Substitutions in a nanobody against a Rhodobacterales transglycosylase

The target was a transglycosylase from Rhodobacterales.

Target sequence: MTRQTQAIRRRTVLGALPLLALAACGDRGGFAFAARPTESPAENLATRTAGSPAPGRRPARRPSSRPSSRTASSATASDPPLYPNETPELRVLINRWADHYRVPRDLVHAQVKRESRHQPHVRAGPYWGLMQLLPQTARTMGFSGPNERLLDPDVNLQYGVKYLAGAWLVSGGDKTQAMKWYARGYYYEAKRLGLLKETGLI

Starting nanobody, numbered sequentially along the chain: QVQLQESGGGLVQPGGSLRLSCAASGSISSILWMGWYRQVPGKERELVATISNVGYTRFADSARGRFTISRGNAKNTVYLQMNNLKPEDTAVYYCWSLSLIPRGGDTWGQGTQVTVSS

Predicted structure:
Amino acid sequence: MTRQTQAIRRRTVLGALPLLALAACGDRGGFAFAARPTESPAENLATRTAGSPAPGRRPARRPSSRPSSRTASSATASDPPLYPNETPELRVLINRWADHYRVPRDLVHAQVKRESRHQPHVRAGPYWGLMQLLPQTARTMGFSGPNERLLDPDVNLQYGVKYLAGAWLVSGGDKTQAMKWYARGYYYEAKRLGLLKETGLI
Amino acid sequence: QVQLQESGGGLVQPGGSLRLSCAASGSISSILWMGWYRQVPGKERELVATISNVGYTRFADSARGRFTISRGNAKNTVYLQMNNLKPEDTAVYYCWSLSLIPRGGDTWGQGTQVTVSS
Repeated sequence: MTRQTQAIRRRTVLGALPLLALAACGDRGGFAFAARPTESPAENLATRTAGSPAPGRRPARRPSSRPSSRTASSATASDPPLYPNETPELRVLINRWADHYRVPRDLVHAQVKRESRHQPHVRAGPYWGLMQLLPQTARTMGFSGPNERLLDPDVNLQYGVKYLAGAWLVSGGDKTQAMKWYARGYYYEAKRLGLLKETGLI
Repeated sequence: QVQLQESGGGLVQPGGSLRLSCAASGSISSILWMGWYRQVPGKERELVATISNVGYTRFADSARGRFTISRGNAKNTVYLQMNNLKPEDTAVYYCWSLSLIPRGGDTWGQGTQVTVSS
């Protein structure tokens, strides 16, 4: 397993179900390995509304200030400093989607760093954007429309963090394992644990 | 919402044992995992052990073989049996639970101190 080879080498994801990708006709529920070069022609206009999560923030200076902070993830965890390619606007999107899916913020930040180093437009083989999604994985998570929409960081996070939420559930609280499951695919582990419904794979 | 209450921490000599308890209340039917993290001051919380609602377990490498985790009869209580304790096990131990997303993800207890005197 070589997550360091970066967003380019997702052998664990491919190795999870290589034949399943070829047998995509199987109603295996949930796990999808996209082999399509092009996406569904019907643009899904609803994704525009899905790209506008919570409003308002305010100038909370210290990441560790928290009294009114949510009961979301570990409320005491502070964000890391901005990464070289990360803008403040991108940080807001990352934290918003992490909170939306109740995934620990530091886990999402770590995954984004591993996948794209916070670069929303990266394409690496069949993988798209900020969280290096396979289009079929994104569609399993509810995405529709052309693949190019996965280069929009808001769209990519919407479906990538949802997929990471399933990996987080399967991990049982082990963030390192969650990142490994994100990269490998976790259909069979979710099945073994009785979590296929809870992860949205069926 | 889920609330978690720990008990059982304390002072113990190296090589000794402690049993931590955690009771969950509130919206407990959605809990998928319960377990324990620990925190040394100045460091991030780290996983120690967790158990799923159907009995599968996870352990950190440092706990494997020395600690066991189990569920109580009512399934809203988990126990961490810590054996062969070492000074590096000294930390605040937090009960932790993970629920389905509509019910709010993870939840933390207030923590209980475990001190292994060297």

All structures and outcomes described here were computed rather than measured, and real binding may differ.

1. With T50V, Y56F, L98P and L100G, predicted engagement of the target waned sharply relative to the starting design, the first reference. The variant could not be placed reliably. Binder T50 had hydrogen-bonded to the backbone of target G172, which valine's side chain cannot do, while Y56, L98 and L100 had all rested against the target. No single substitution could be blamed.

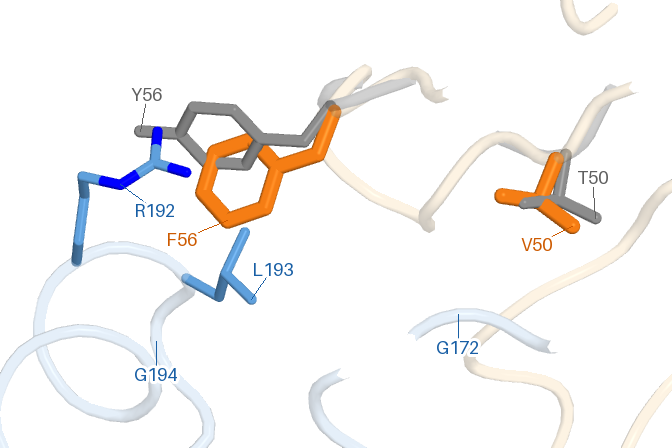
Y56F and T50V, overlaid on the reference pose near target G172, R192 and L193, with old side chains gray, new ones orange and target residues blue. Dashes in these pictures mark polar contacts in a single prediction; the text counts only contacts that most of the models share.

2. Against the reference, I101L in CDR3 was predicted to leave the nanobody a much poorer binder. Its position on the target became uncertain, although I101 had made no lasting contact there. The contacts did not explain this sensitivity.

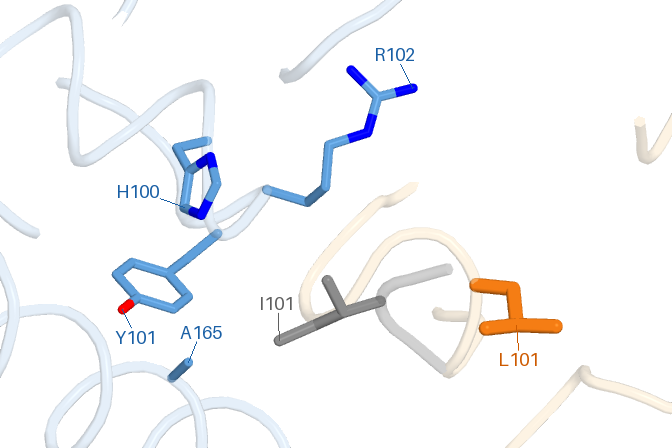
I101L, overlaid on the reference pose near target H100, Y101 and R102.

3. W33Y in CDR1 was probably far looser than the reference, and no dependable binding mode emerged. The tryptophan had hydrogen-bonded to the backbone of target L169 while lying against G172 and L193. Tyrosine, smaller and with its donor placed differently, presumably could not do both.

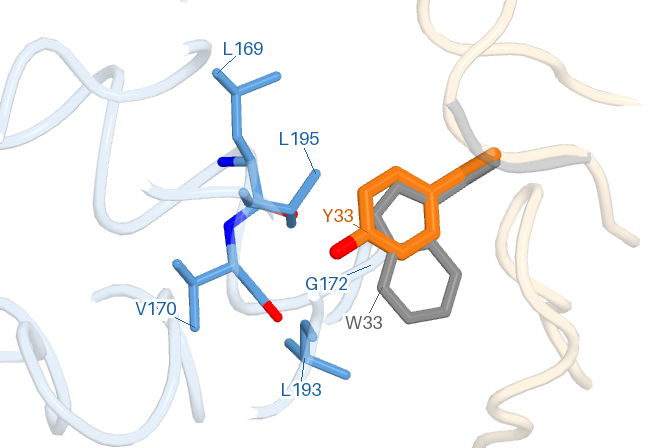
W33Y, overlaid on the reference pose near target L169, G172 and L193.

4. Modelling L98R in CDR3 suggested much poorer binding. The leucine had nestled against target W168 and L169, whereas the arginine variant found no clear placement. A long, charged side chain seemed ill suited to this hydrophobic patch.

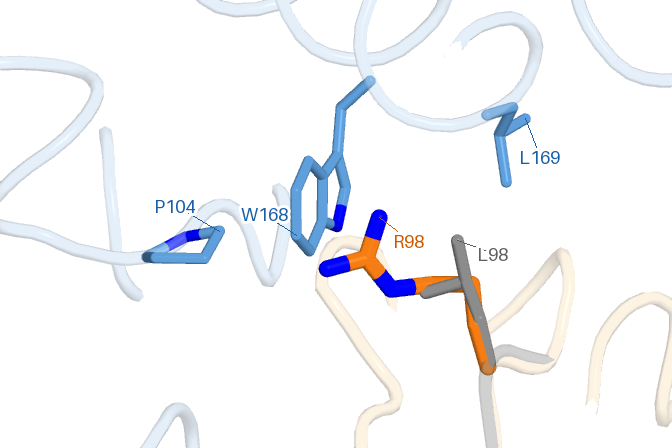
L98R, overlaid on the reference pose near target W168 and L169.

5. The binder was altered by L98Y, and its predicted grip was thereby greatly loosened. An aromatic ring might be expected to suit target W168, yet the complex was poorly defined. The site appeared to favor the compact, nonpolar shape of leucine.

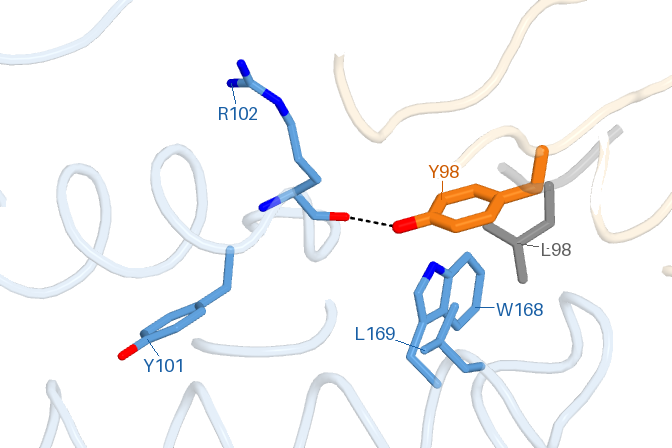
L98Y with target Y101, R102, W168 and L169.

6. Y56F, L98F, I101K and D106R together left the modelled hold looser. Binder F56 still lay against target R192 and L193, and F98 against W168 and L169. Binder K101 made no regular contact, and R106 only grazed target P104 and W168. Binder R103 gained a backbone hydrogen bond to target R102, but framework L47 lost contact with target G173. The cost could not be assigned to one substitution.

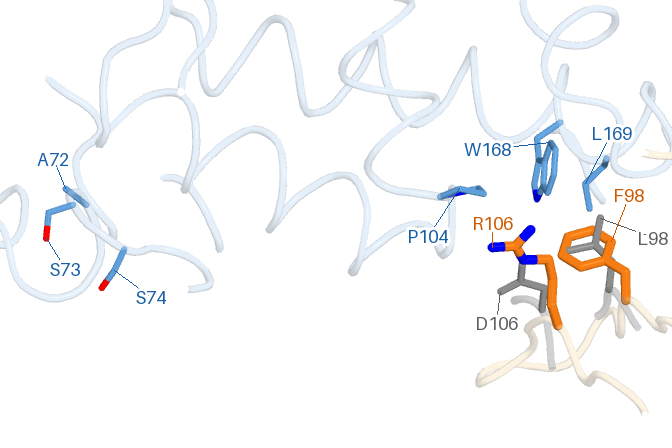
L98F and D106R with target P104, W168 and L169.

7. With I101M, predicted engagement intensified greatly, and the variant became the reference. The binder settled into a different position, although methionine, like isoleucine, made no persistent target contact. The unbranched, flexible side chain may have let CDR3 sit more favorably, but the contacts offered no explanation.

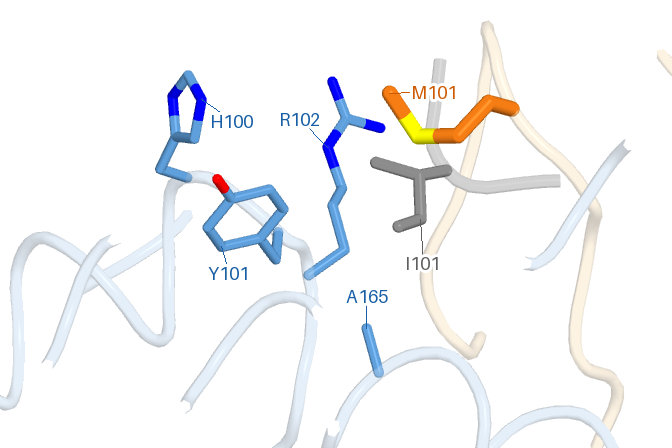
I101M with target H100, Y101 and R102.

8. L32I in CDR1 was predicted to make the nanobody a much poorer binder. Both isomers lay against target L169 and L195, but the binder moved, bringing its M101 against target Y101. Branching closer to the backbone may have disturbed the fit despite the unchanged partners.

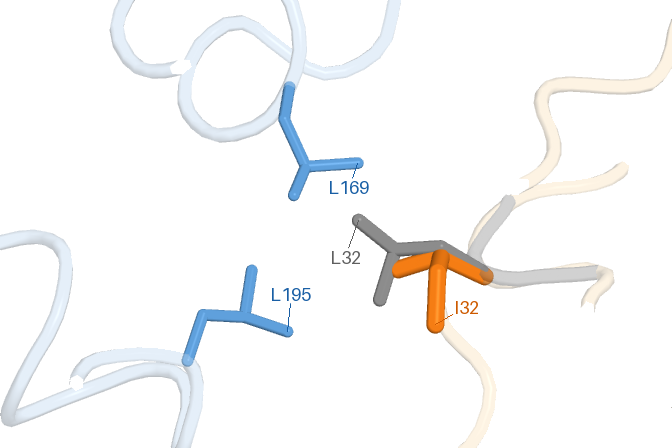
L32I with target L169 and L195, the old binder overlaid on the new pose.

9. R58D in CDR2 was probably far looser than the reference, and its placement was unreliable. The arginine only brushed target S171 in this reference, although in the starting design it had formed a salt bridge with target E189 and a hydrogen bond to the V170 backbone. Aspartate may have been repelled by target E189 or D174.

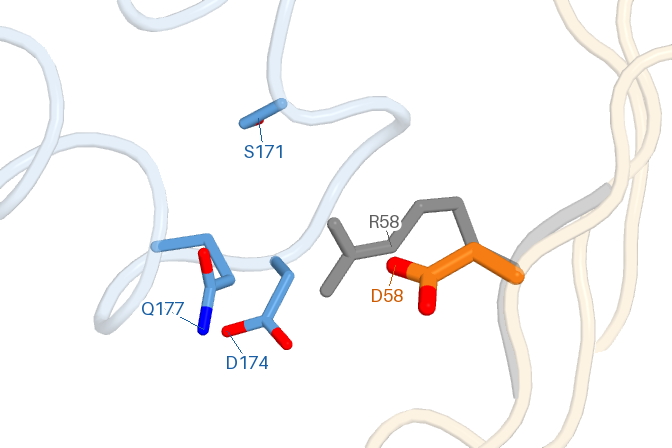
R58D, overlaid on the reference pose near target S171, D174 and Q177.

10. Modelling W33Q suggested much poorer binding, with no well-defined complex. Glutamine could in principle donate a hydrogen bond to the target L169 backbone, but lacked a broad ring to cover G172 and L193. Together with round 3, this implied a need for the indole itself.

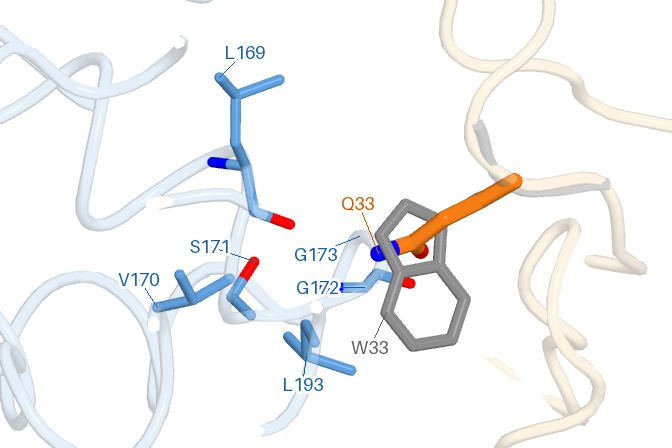
W33Q, overlaid on the reference pose near target L169, G172 and L193.

11. The binder was altered by G104H in CDR3, which greatly loosened its predicted grip. The glycine's backbone had hydrogen-bonded to target R102, whereas the histidine variant had no trustworthy placement. A bulky side chain may have crowded this approach or restricted the loop's conformation.

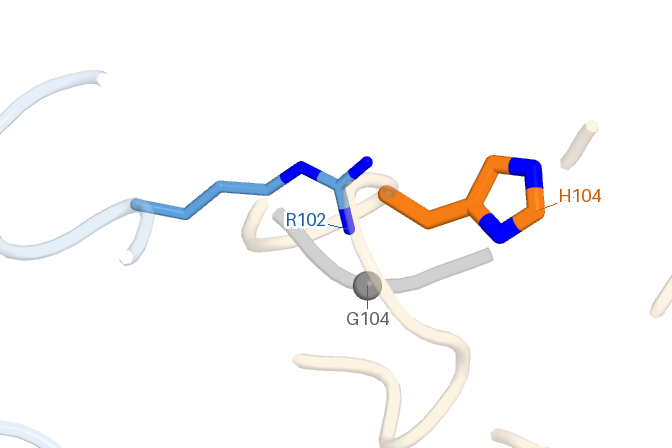
G104H with target R102.

12. L100K in CDR3 left the modelled hold tighter and was carried forward alongside I101M. The leucine had rested against target L169 and E198, while the lysine touched these and L195 only lightly. As the binder repositioned, its R103 came against target H100 and Y101 and hydrogen-bonded to the H100 backbone. The gain may have come from these contacts, or from positive charge near target E198.

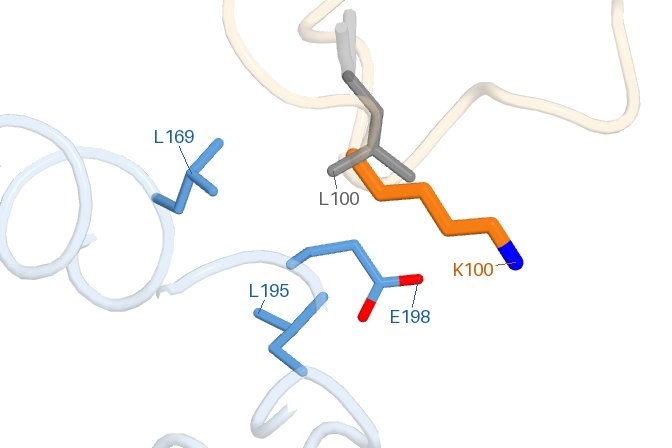
L100K with target L169, L195 and E198.

13. With V54I, L98M, G104A and D106N, predicted engagement waned. Binder I54 and K100 made fuller contact with target L193 and L195, respectively, and M98 kept leucine's partners. Binder A104, like the glycine in this reference, only skimmed target R102, while N106 brushed R102 and W168. These contacts did not account for the loss.

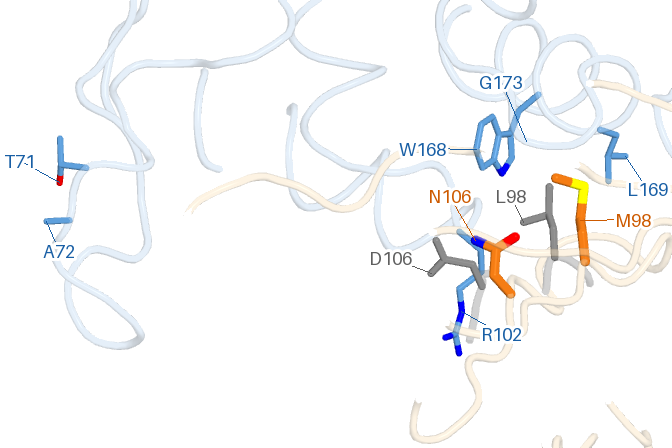
L98M and D106N with target R102, W168 and L169.

14. T50K, L98Q, R103K and G105N were together predicted to give a much poorer binder, and its position could not be established. The substitutions replaced the binder threonine bonded to target G172, the leucine on W168 and L169, the arginine bonded to H100 and a glycine beside R102. Any of these could have been responsible.

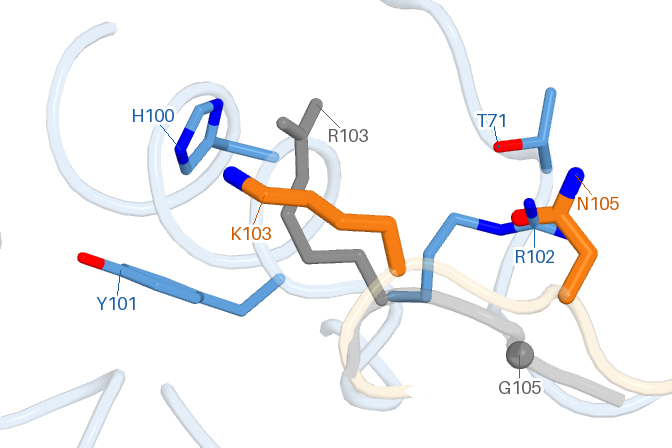
R103K and G105N, overlaid on the reference pose near target H100, Y101 and R102.

15. The variant with Y56T, R103I, G105A and D106Q was probably indistinguishable from the reference, which was retained. Binder T56 traded contact with target R192 and L193 for a hydrogen bond to R192. Binder I103 left target H100 and Y101 for L169 and E198, its backbone bonding to R102, while A105 and Q106 made only glancing contacts. In the new arrangement, binder K100 met target L195, but R58 lost a hydrogen bond to the target V170 backbone and L98 parted from W168. Gains and losses apparently balanced.

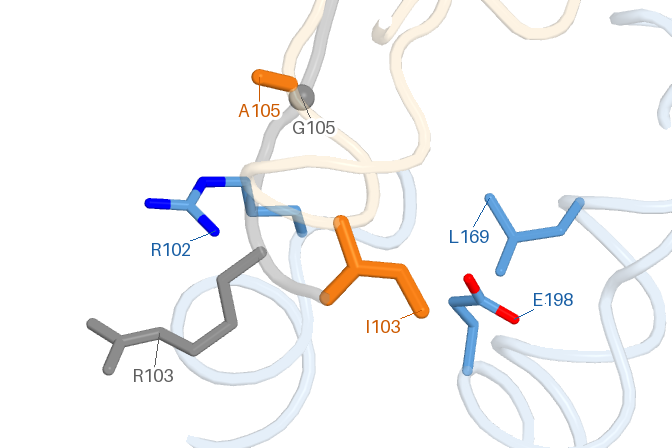
R103I and G105A with target R102, L169 and E198, the old binder overlaid on the new pose.

16. Modelling G105A alone suggested poorer binding. Alanine, like glycine, only grazed target R102, but the binder moved. Its K100 gained a salt bridge with target E198, while its R103 lost the contacts with target H100 and Y101. The added methyl group may have disfavored the loop shape that presented this arginine.

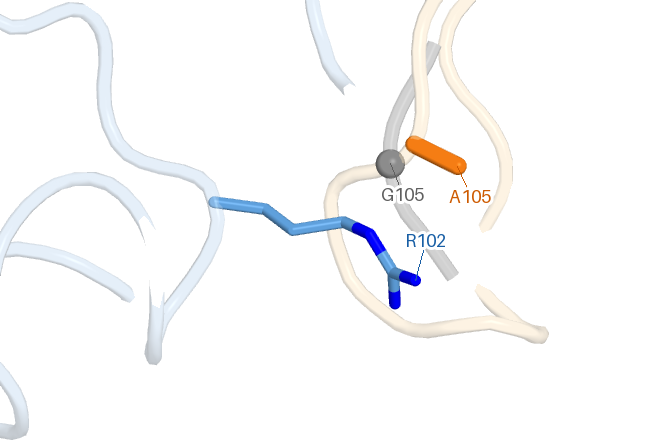
G105A with target R102.

17. The binder was altered by S99N, R103P, G105A and D106Q. Its predicted grip was thereby tightened, and all four were kept. Binder P103 gave up target H100 and Y101 to lie against L169 and E198, with a backbone hydrogen bond to R102. The binder repositioned so that its K100 bonded to the target G194 backbone and met L195, and its P102 rested against target R102. Binder N99, A105 and Q106 touched the target only faintly. Proline may have stiffened the loop, and A105 may have been tolerated once there was no arginine to displace, but neither effect was isolated.

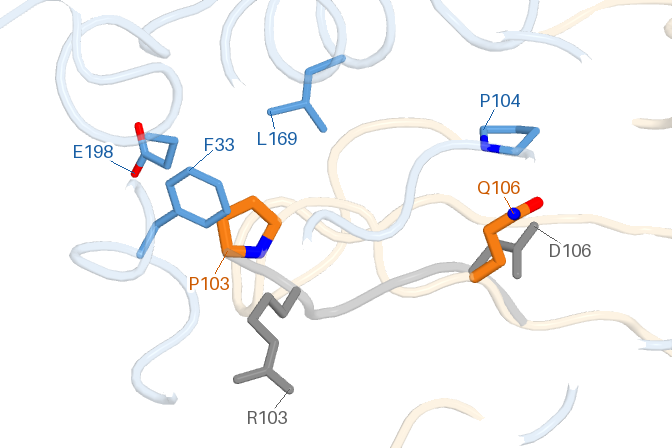
R103P and D106Q with target P104, L169 and E198, the old binder overlaid on the new pose.

The best design overall was that of round 17, carrying S99N, L100K, I101M, R103P, G105A and D106Q. It was predicted to bind far better than the starting nanobody, with a confidently modelled interface.

Final sequence: QVQLQESGGGLVQPGGSLRLSCAASGSISSILWMGWYRQVPGKERELVATISNVGYTRFADSARGRFTISRGNAKNTVYLQMNNLKPEDTAVYYCWSLNKMPPGAQTWGQGTQVTVSS

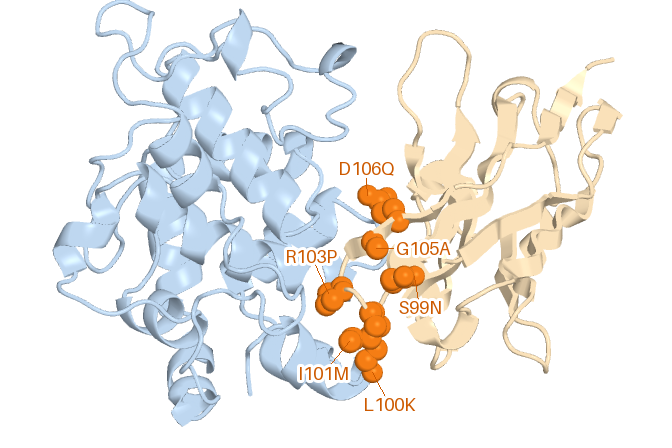
The final complex, with the target pale blue, the binder pale orange and the substituted side chains as orange spheres.

The predictions favored a binder that covered target W168, L169, L193 and L195 with closely fitting hydrophobic side chains, namely leucines at 32 and 98 and tryptophan at 33. Around these, binder W33, T50 and framework Y37 hydrogen-bonded to the target backbone at L169, G172 and G173, respectively, and L47 and W96 lay over the same target loop. Arginine at binder 58 complemented target E189, and Y56 covered R192 and L193.

In CDR3, the predictions favored methionine at 101, lysine at 100 near target G194 and E198, and a backbone able to reach target R102, achieved with proline at 103 and its accompanying substitutions. They disfavored tyrosine or glutamine at binder 33, arginine or tyrosine at 98, aspartate at 58 and histidine at 104. Even exchanges between leucine and isoleucine at 32 and 101 were predicted to be costly, and alanine at 105 was unfavorable on its own.